# Nanobody designs against guanine nucleotide-binding protein-like 3 homolog

The target is guanine nucleotide-binding protein-like 3 homolog, possibly one domain of it. Every structure and outcome here is computed, and none is measured.

Target: MILASGPMSDASVALKNAVRVESLDDPITPVEAILSRCDKRQIMLKYNIPDFDDTMEFLSLVSKNQGKVKKGGVPDREASARIVLQDWNGGKIKYFTHPPEL

Starting nanobody: QVQLQESGGGLVQAGGSLRLSCAASGSVPLILLAGWYRQAPGKQRELLASIRYGGVADYADSVKDRFTISRDNAKNTVYLQINSLKPEDTAVYYCNSLIVLRNGSVGDYWGQGTQVTVSS

Co-folded model of the target and the binder:
Amino acid sequence: MILASGPMSDASVALKNAVRVESLDDPITPVEAILSRCDKRQIMLKYNIPDFDDTMEFLSLVSKNQGKVKKGGVPDREASARIVLQDWNGGKIKYFTHPPEL
Amino acid sequence: QVQLQESGGGLVQAGGSLRLSCAASGSVPLILLAGWYRQAPGKQRELLASIRYGGVADYADSVKDRFTISRDNAKNTVYLQINSLKPEDTAVYYCNSLIVLRNGSVGDYWGQGTQVTVSS
């Protein structure tokens, strides 16, 4: 059953999300904010990666697992960060909602 | 600098409805997550609903049948429709947004709150 807002409205929202993510100068810092709100085990299962200690390691693992590498085999962490942000915006990542710690 | 401003609160009779608004001012390139919270006297602040930039909404079980969160990205405004109000819903309602600036920095912004008072 097709729900209320119709395909063009949904497609327009998806396109605007992609353009916004691509326009960011630094996509890595927002991923750190997302990870602080996520259960690590669910993130590991989502991206099929092993345990990680910080955002840079997370993005390196995602990059290698998805084949997003630069010259010399260096992980393309920015490309992976943009993918994670798009997944977040699309609701594909579960998260916690907690009161701000600070 | 980004500022959030709530509006739409007030005094309403039980069974009534209100539409709360949270308008963001300033340059707002990406809102990762927007949410509505409330805090009643003597209670902890509680999350009611949240919505991501793409429109995906999540609700606390206690309100999912009565409250609806939505957003208008052109106006940088997030709404909370609160229906079938009960005296127990009396609280200060706060909006919150996790906002990414163009340089990638992330800020967690709160409004000052809007009072909702439900009379029997």

Numbering is sequential along each chain. The binder's CDR1 and CDR2 gather around target Trp88 and Tyr95, also reaching Arg20. CDR3 lies along the target from Leu24 to Arg37, where binder Asp108 forms a salt bridge. Every change below is in the binder.

## 1. Arg52Pro

Under Arg52Pro, predicted affinity moves upward. The CDR2 arginine hydrogen-bonds to the backbone of target Trp88 and Ile93. Proline gives up those bonds but still rests against Trp88 and Tyr95, and the pose shifts. A compact, rigid ring may suit these aromatics better. This becomes the running best.

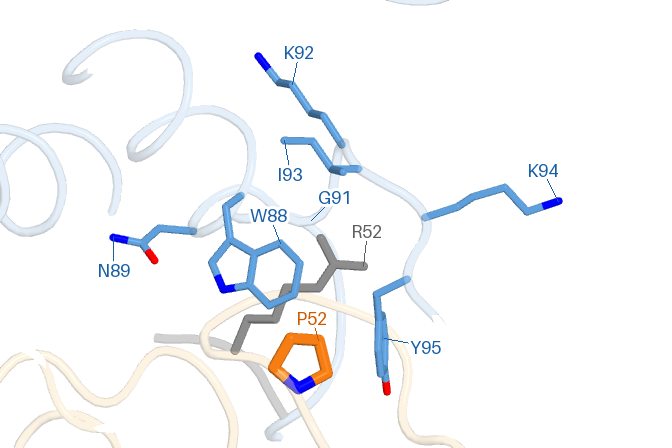
Arg52Pro near target Trp88 and Tyr95, with the old side chain gray, the new one orange and target residues blue. Only one of the repeated predictions is pictured each time, with dashes for its possible hydrogen bonds; only those that persist from model to model count as bonds in the text.

## 2. Leu33Val, Ala57Thr, Leu101Val

This variant is predicted to be strongly affinity-lowering. No reliable pose emerges. Positions 57 and 101 only graze the target, whereas CDR1 Leu33 leans on target Tyr95, which a shorter valine may fail to reach.

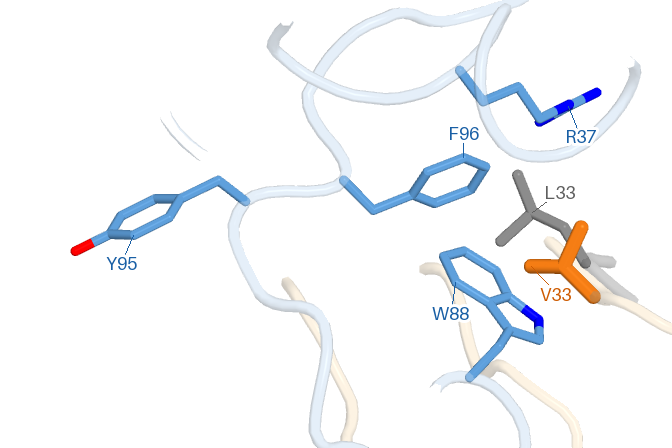
Leu33Val near target Trp88 and Tyr95.

## 3. Pro29Leu, Tyr53Leu, Gly104Asn

With these applied, modelled binding is enhanced. Positions 29 and 53 lose their hydrogen bonds to target Arg20, and binder Leu30 now lies against it. Leu53 settles on target Asn17, Trp88 and Asn89, while CDR3 Asn104 meets target Asp26. Closer packing may outweigh the lost bonds, though no change is isolated. All three join the running best.

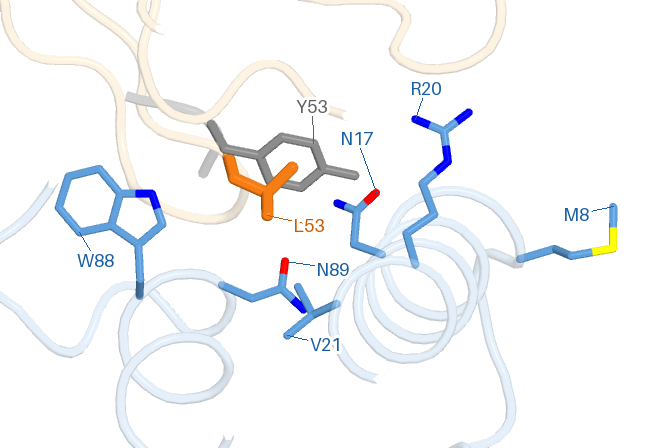
Tyr53Leu near target Asn17, Arg20, Trp88 and Asn89.

## 4. Leu30Ile, Leu33Pro, Asn104Gly

The model says these greatly weaken the interface. It cannot place the binder confidently. Proline at 33 could distort CDR1 where leucine meets target Arg37 and Tyr95, and glycine removes the side chain touching target Asp26.

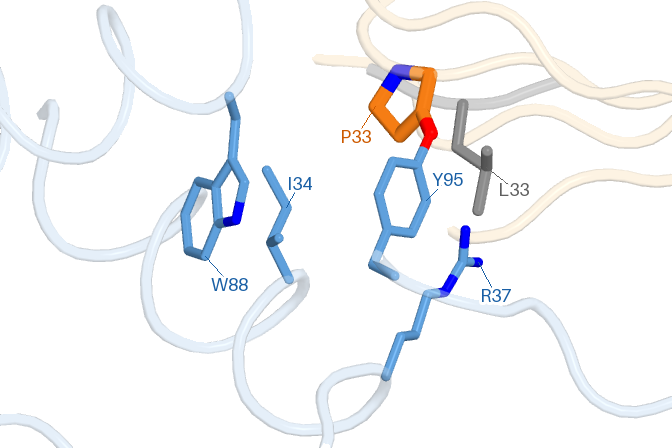
Leu33Pro near target Arg37 and Tyr95.

## 5. Leu30Met

Under Leu30Met, computed affinity barely moves. Methionine keeps the contact with target Arg20 and extends to Val21 and Leu24. Elsewhere, binder Leu32 leaves target Ile34 and binder Asn73 loses a hydrogen bond, perhaps offsetting the gain. The running best stands.

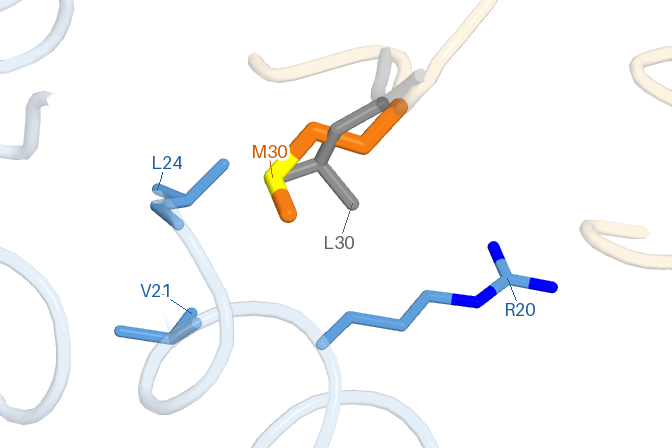
Leu30Met near target Arg20, Val21 and Leu24.

## 6. Leu30Tyr, Leu33Phe, Asp58Phe

This variant is modelled as sharply affinity-lowering. Its placement is unresolved. Aromatic rings may be too bulky where the leucines meet target Arg20, Arg37 and Tyr95.

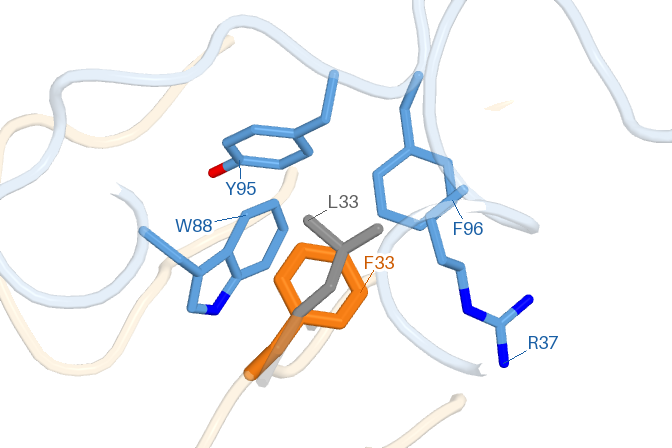
Leu33Phe near target Arg37, Trp88 and Tyr95.

## 7. Leu29Gly, Asn96Asp, Leu98Thr

With these applied, expected binding is reduced. Gly29 gains a backbone hydrogen bond to target Arg20, and Asp96 skims target Pro100. In CDR3, position 98 trades packing on target Ala33 for a hydrogen bond to Arg37. Binder Leu32 and Leu47 also lose packing, so the polar gains may not repay the nonpolar losses.

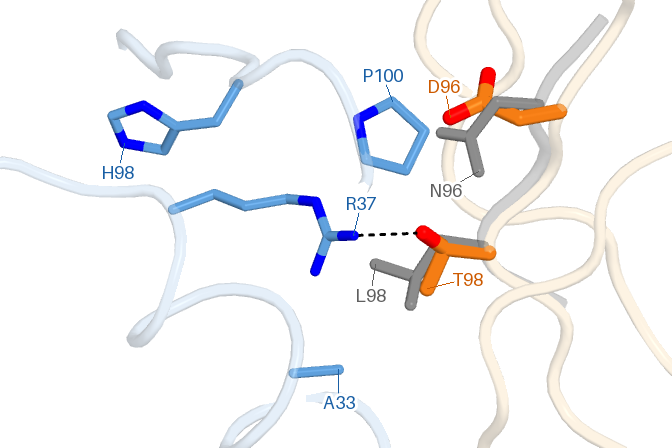
Leu98Thr and Asn96Asp near target Ala33, Arg37 and Pro100.

## 8. Leu30Glu, Ile51Arg, Asn104Ser

The model says these weaken the interface. Yet Glu30 forms a salt bridge with target Arg20, and Ser104 bonds to the backbone of target Asp26. Position 51 remains marginal, and binder Leu47 leaves target Thr97. The contacts do not clearly explain the decline.

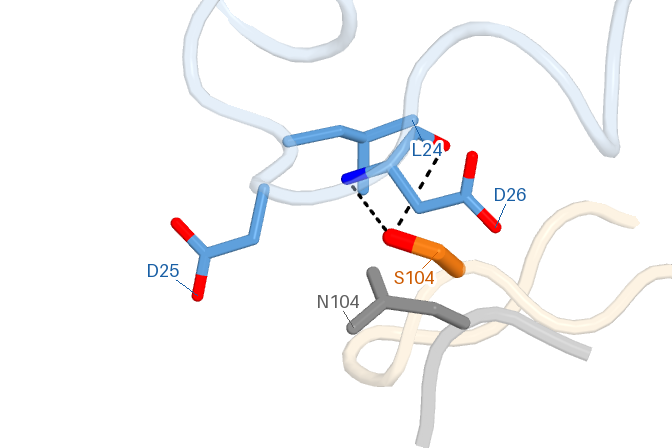
Asn104Ser near target Asp25 and Asp26.

## 9. Leu30Met, Gly54Ser, Ser105Asn

Under these changes, predicted affinity rises. Met30 spans target Arg20 and Leu24, Ser54 brushes target Trp88 through Gly91, and Asn105 has no lasting contact. Neighbouring Asn104 gains a hydrogen bond to the backbone of target Asp26. Methionine alone made little difference, so the other changes or the combination probably matter. This is the new running best.

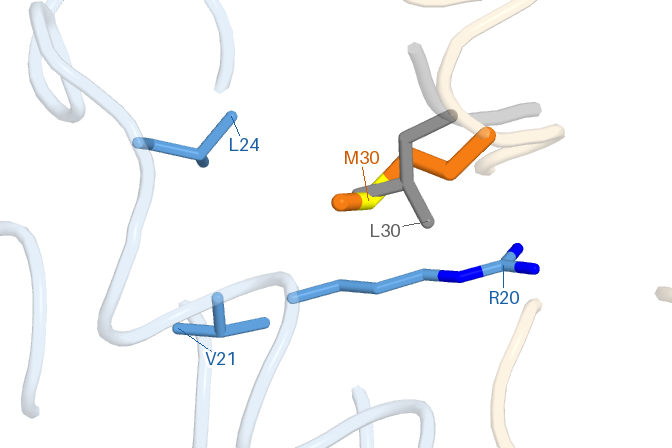
Leu30Met beside target Arg20, Val21 and Leu24.

## 10. Leu33Trp, Leu53Ile, Leu98Tyr

This variant is computed to be heavily affinity-lowering. No dependable pose results. Large rings replace leucines that sit against target Tyr95 and Ala33, suggesting crowding. Isoleucine may also fit differently against target Trp88.

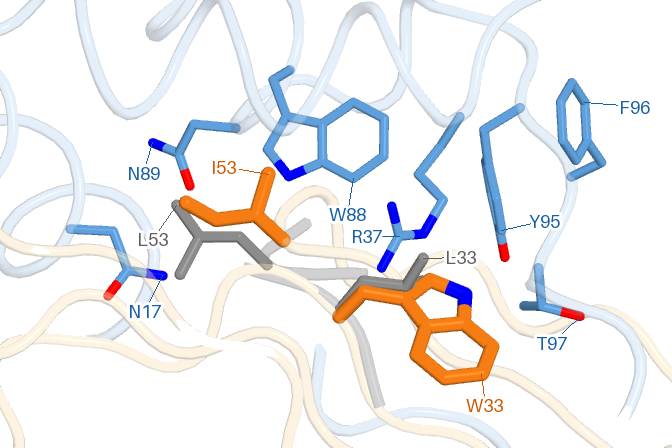
Leu53Ile and Leu33Trp, laid onto the earlier pose, near target Asn17, Trp88 and Tyr95.

## 11. Leu33Tyr, Leu53Asn, Asn104Tyr

With these applied, predicted binding is greatly reduced. The binder's position is uncertain. Position 33 again takes an aromatic, position 53 turns polar beside target Trp88, and tyrosine may disrupt the bond from 104 to target Asp26. Any could contribute.

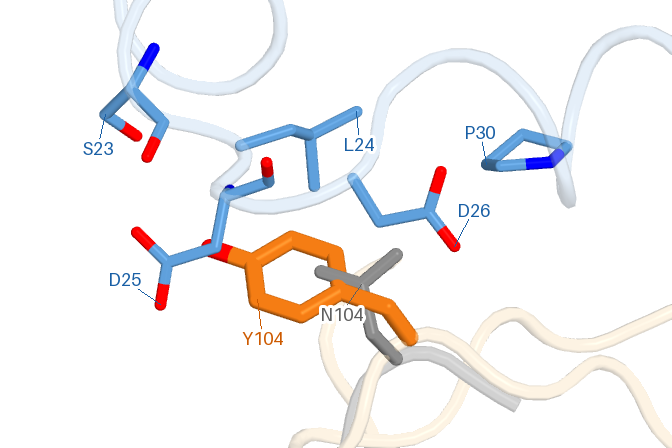
Asn104Tyr, laid onto the earlier pose, near target Asp25 and Asp26.

## 12. Leu53Ala, Leu98Ser, Asn104Arg

The model says these severely weaken the interface. It finds no convincing arrangement. Shortening both leucines plausibly strips packing from target Trp88 and Ala33. Arginine might complement target Asp25 and Asp26, but it does not rescue this combination.

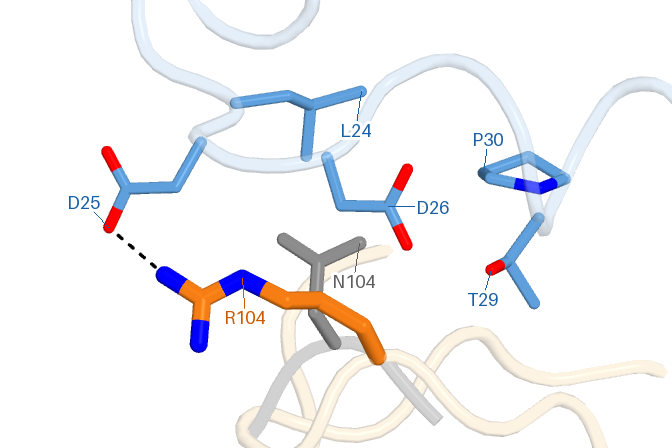
Asn104Arg near target Asp25 and Asp26.

## 13. Ser54Ala, Asp58Asn, Ile99Val

Under these changes, modelled affinity falls steeply. Ala54 presses on target Asn89 and Gly90, Asn58 hydrogen-bonds to target Tyr95, and position 99 stays out of steady contact. However, the pose shifts, parting binder Leu33 from target Arg37 and binder Val106 from target Pro30. That displacement may outweigh the local gains.

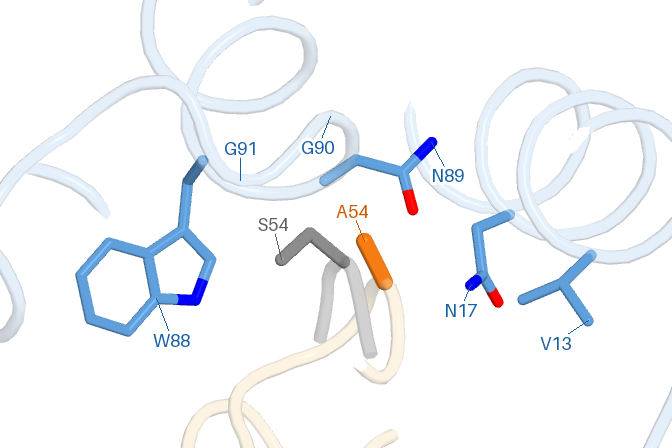
Ser54Ala near target Asn89 and Gly90.

## 14. Met30Lys, Pro52Phe, Leu98Trp

This variant is predicted to be strongly affinity-lowering. No trustworthy pose appears. Lysine brings positive charge toward target Arg20, while the larger rings at 52 and 98 may crowd target Trp88 and Ala33, respectively.

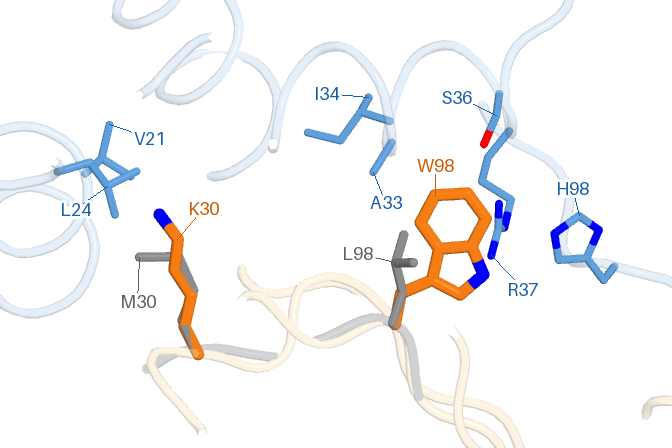
Leu98Trp and Met30Lys, laid onto the earlier pose, near target Leu24, Ala33 and Arg37.

## 15. Leu32Tyr, Tyr59Ile, Val106Thr

With these applied, expected binding is much reduced. The complex is poorly defined. Leu32 and Val106 both touch target Pro30, and Leu32's backbone bonds to target Trp88. Added bulk and polarity may spoil that nonpolar patch. Tyr59 has no persistent contact to lose.

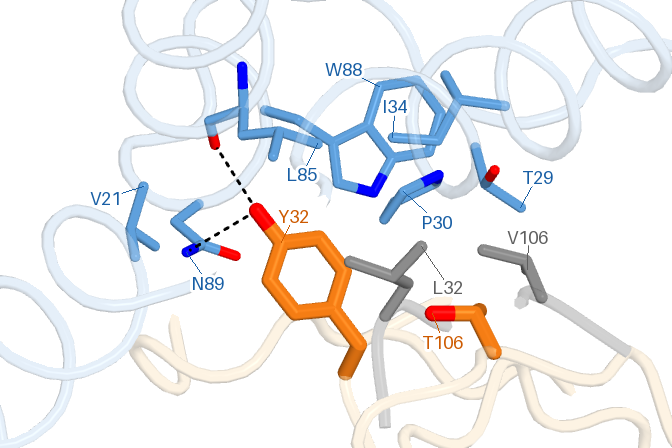
Leu32Tyr and Val106Thr near target Thr29, Pro30 and Trp88.

## 16. Ser50Tyr, Gly55Ile, Asn104His

The model says these greatly weaken the interface. Tyr50 replaces a hydrogen bond to target Tyr95 with packing, Ile55 reaches target Val13, and His104 bonds to target Asp25 instead of Asp26. The pose shifts, perhaps to accommodate the bulk, but the contacts alone do not explain so large a loss.

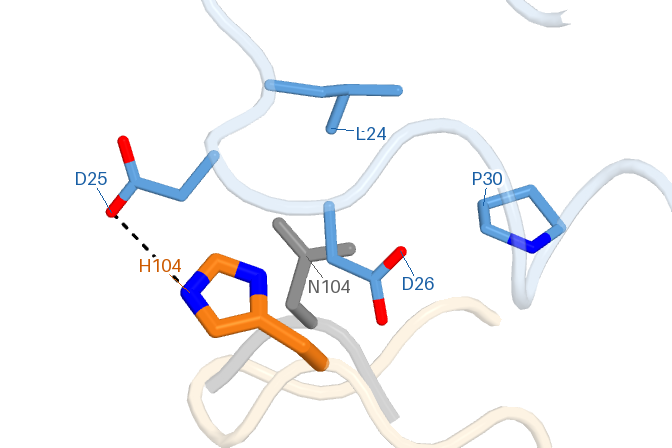
Asn104His near target Asp25 and Asp26.

## The overall best

Design 9 is the overall best, carrying Pro29Leu, Leu30Met, Arg52Pro, Tyr53Leu, Gly54Ser, Gly104Asn and Ser105Asn. Its predicted binding is far better than the start's, with moderate confidence in the interface.

Final nanobody: QVQLQESGGGLVQAGGSLRLSCAASGSVLMILLAGWYRQAPGKQRELLASIPLSGVADYADSVKDRFTISRDNAKNTVYLQINSLKPEDTAVYYCNSLIVLRNNNVGDYWGQGTQVTVSS

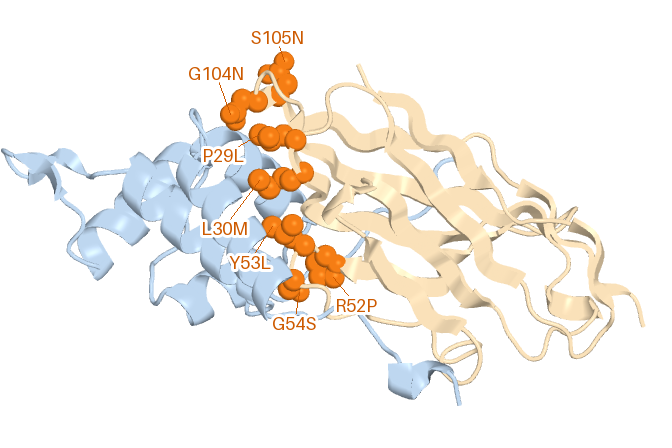
The final complex, with the target pale blue, the binder pale orange and side chains differing from the start as orange spheres.

## What this target wants

The predictions favor modestly sized nonpolar side chains at the centre. Binder Pro52 and Leu53 cover target Trp88, with Pro52 and Leu33 meeting Tyr95. Binder Leu32, Leu98, Val100 and Val106 cover the target helix around Pro30 and Ala33. Leucine or methionine at 30 suits target Arg20.

The favored design also keeps polar links from binder Ser50 to target Tyr95, Asn104 to the Asp26 backbone, and Asp108 to Arg37. Its framework residues Tyr37, Arg45 and Trp110 rest on target Pro100.

The predictions discourage replacing Leu33 or Leu98, putting charge at 30, and adding aromatic bulk at packed positions. These warnings come from combined changes, so individual blame is uncertain. A new hydrogen bond or salt bridge is no assurance of better predicted binding, especially when existing packing is lost.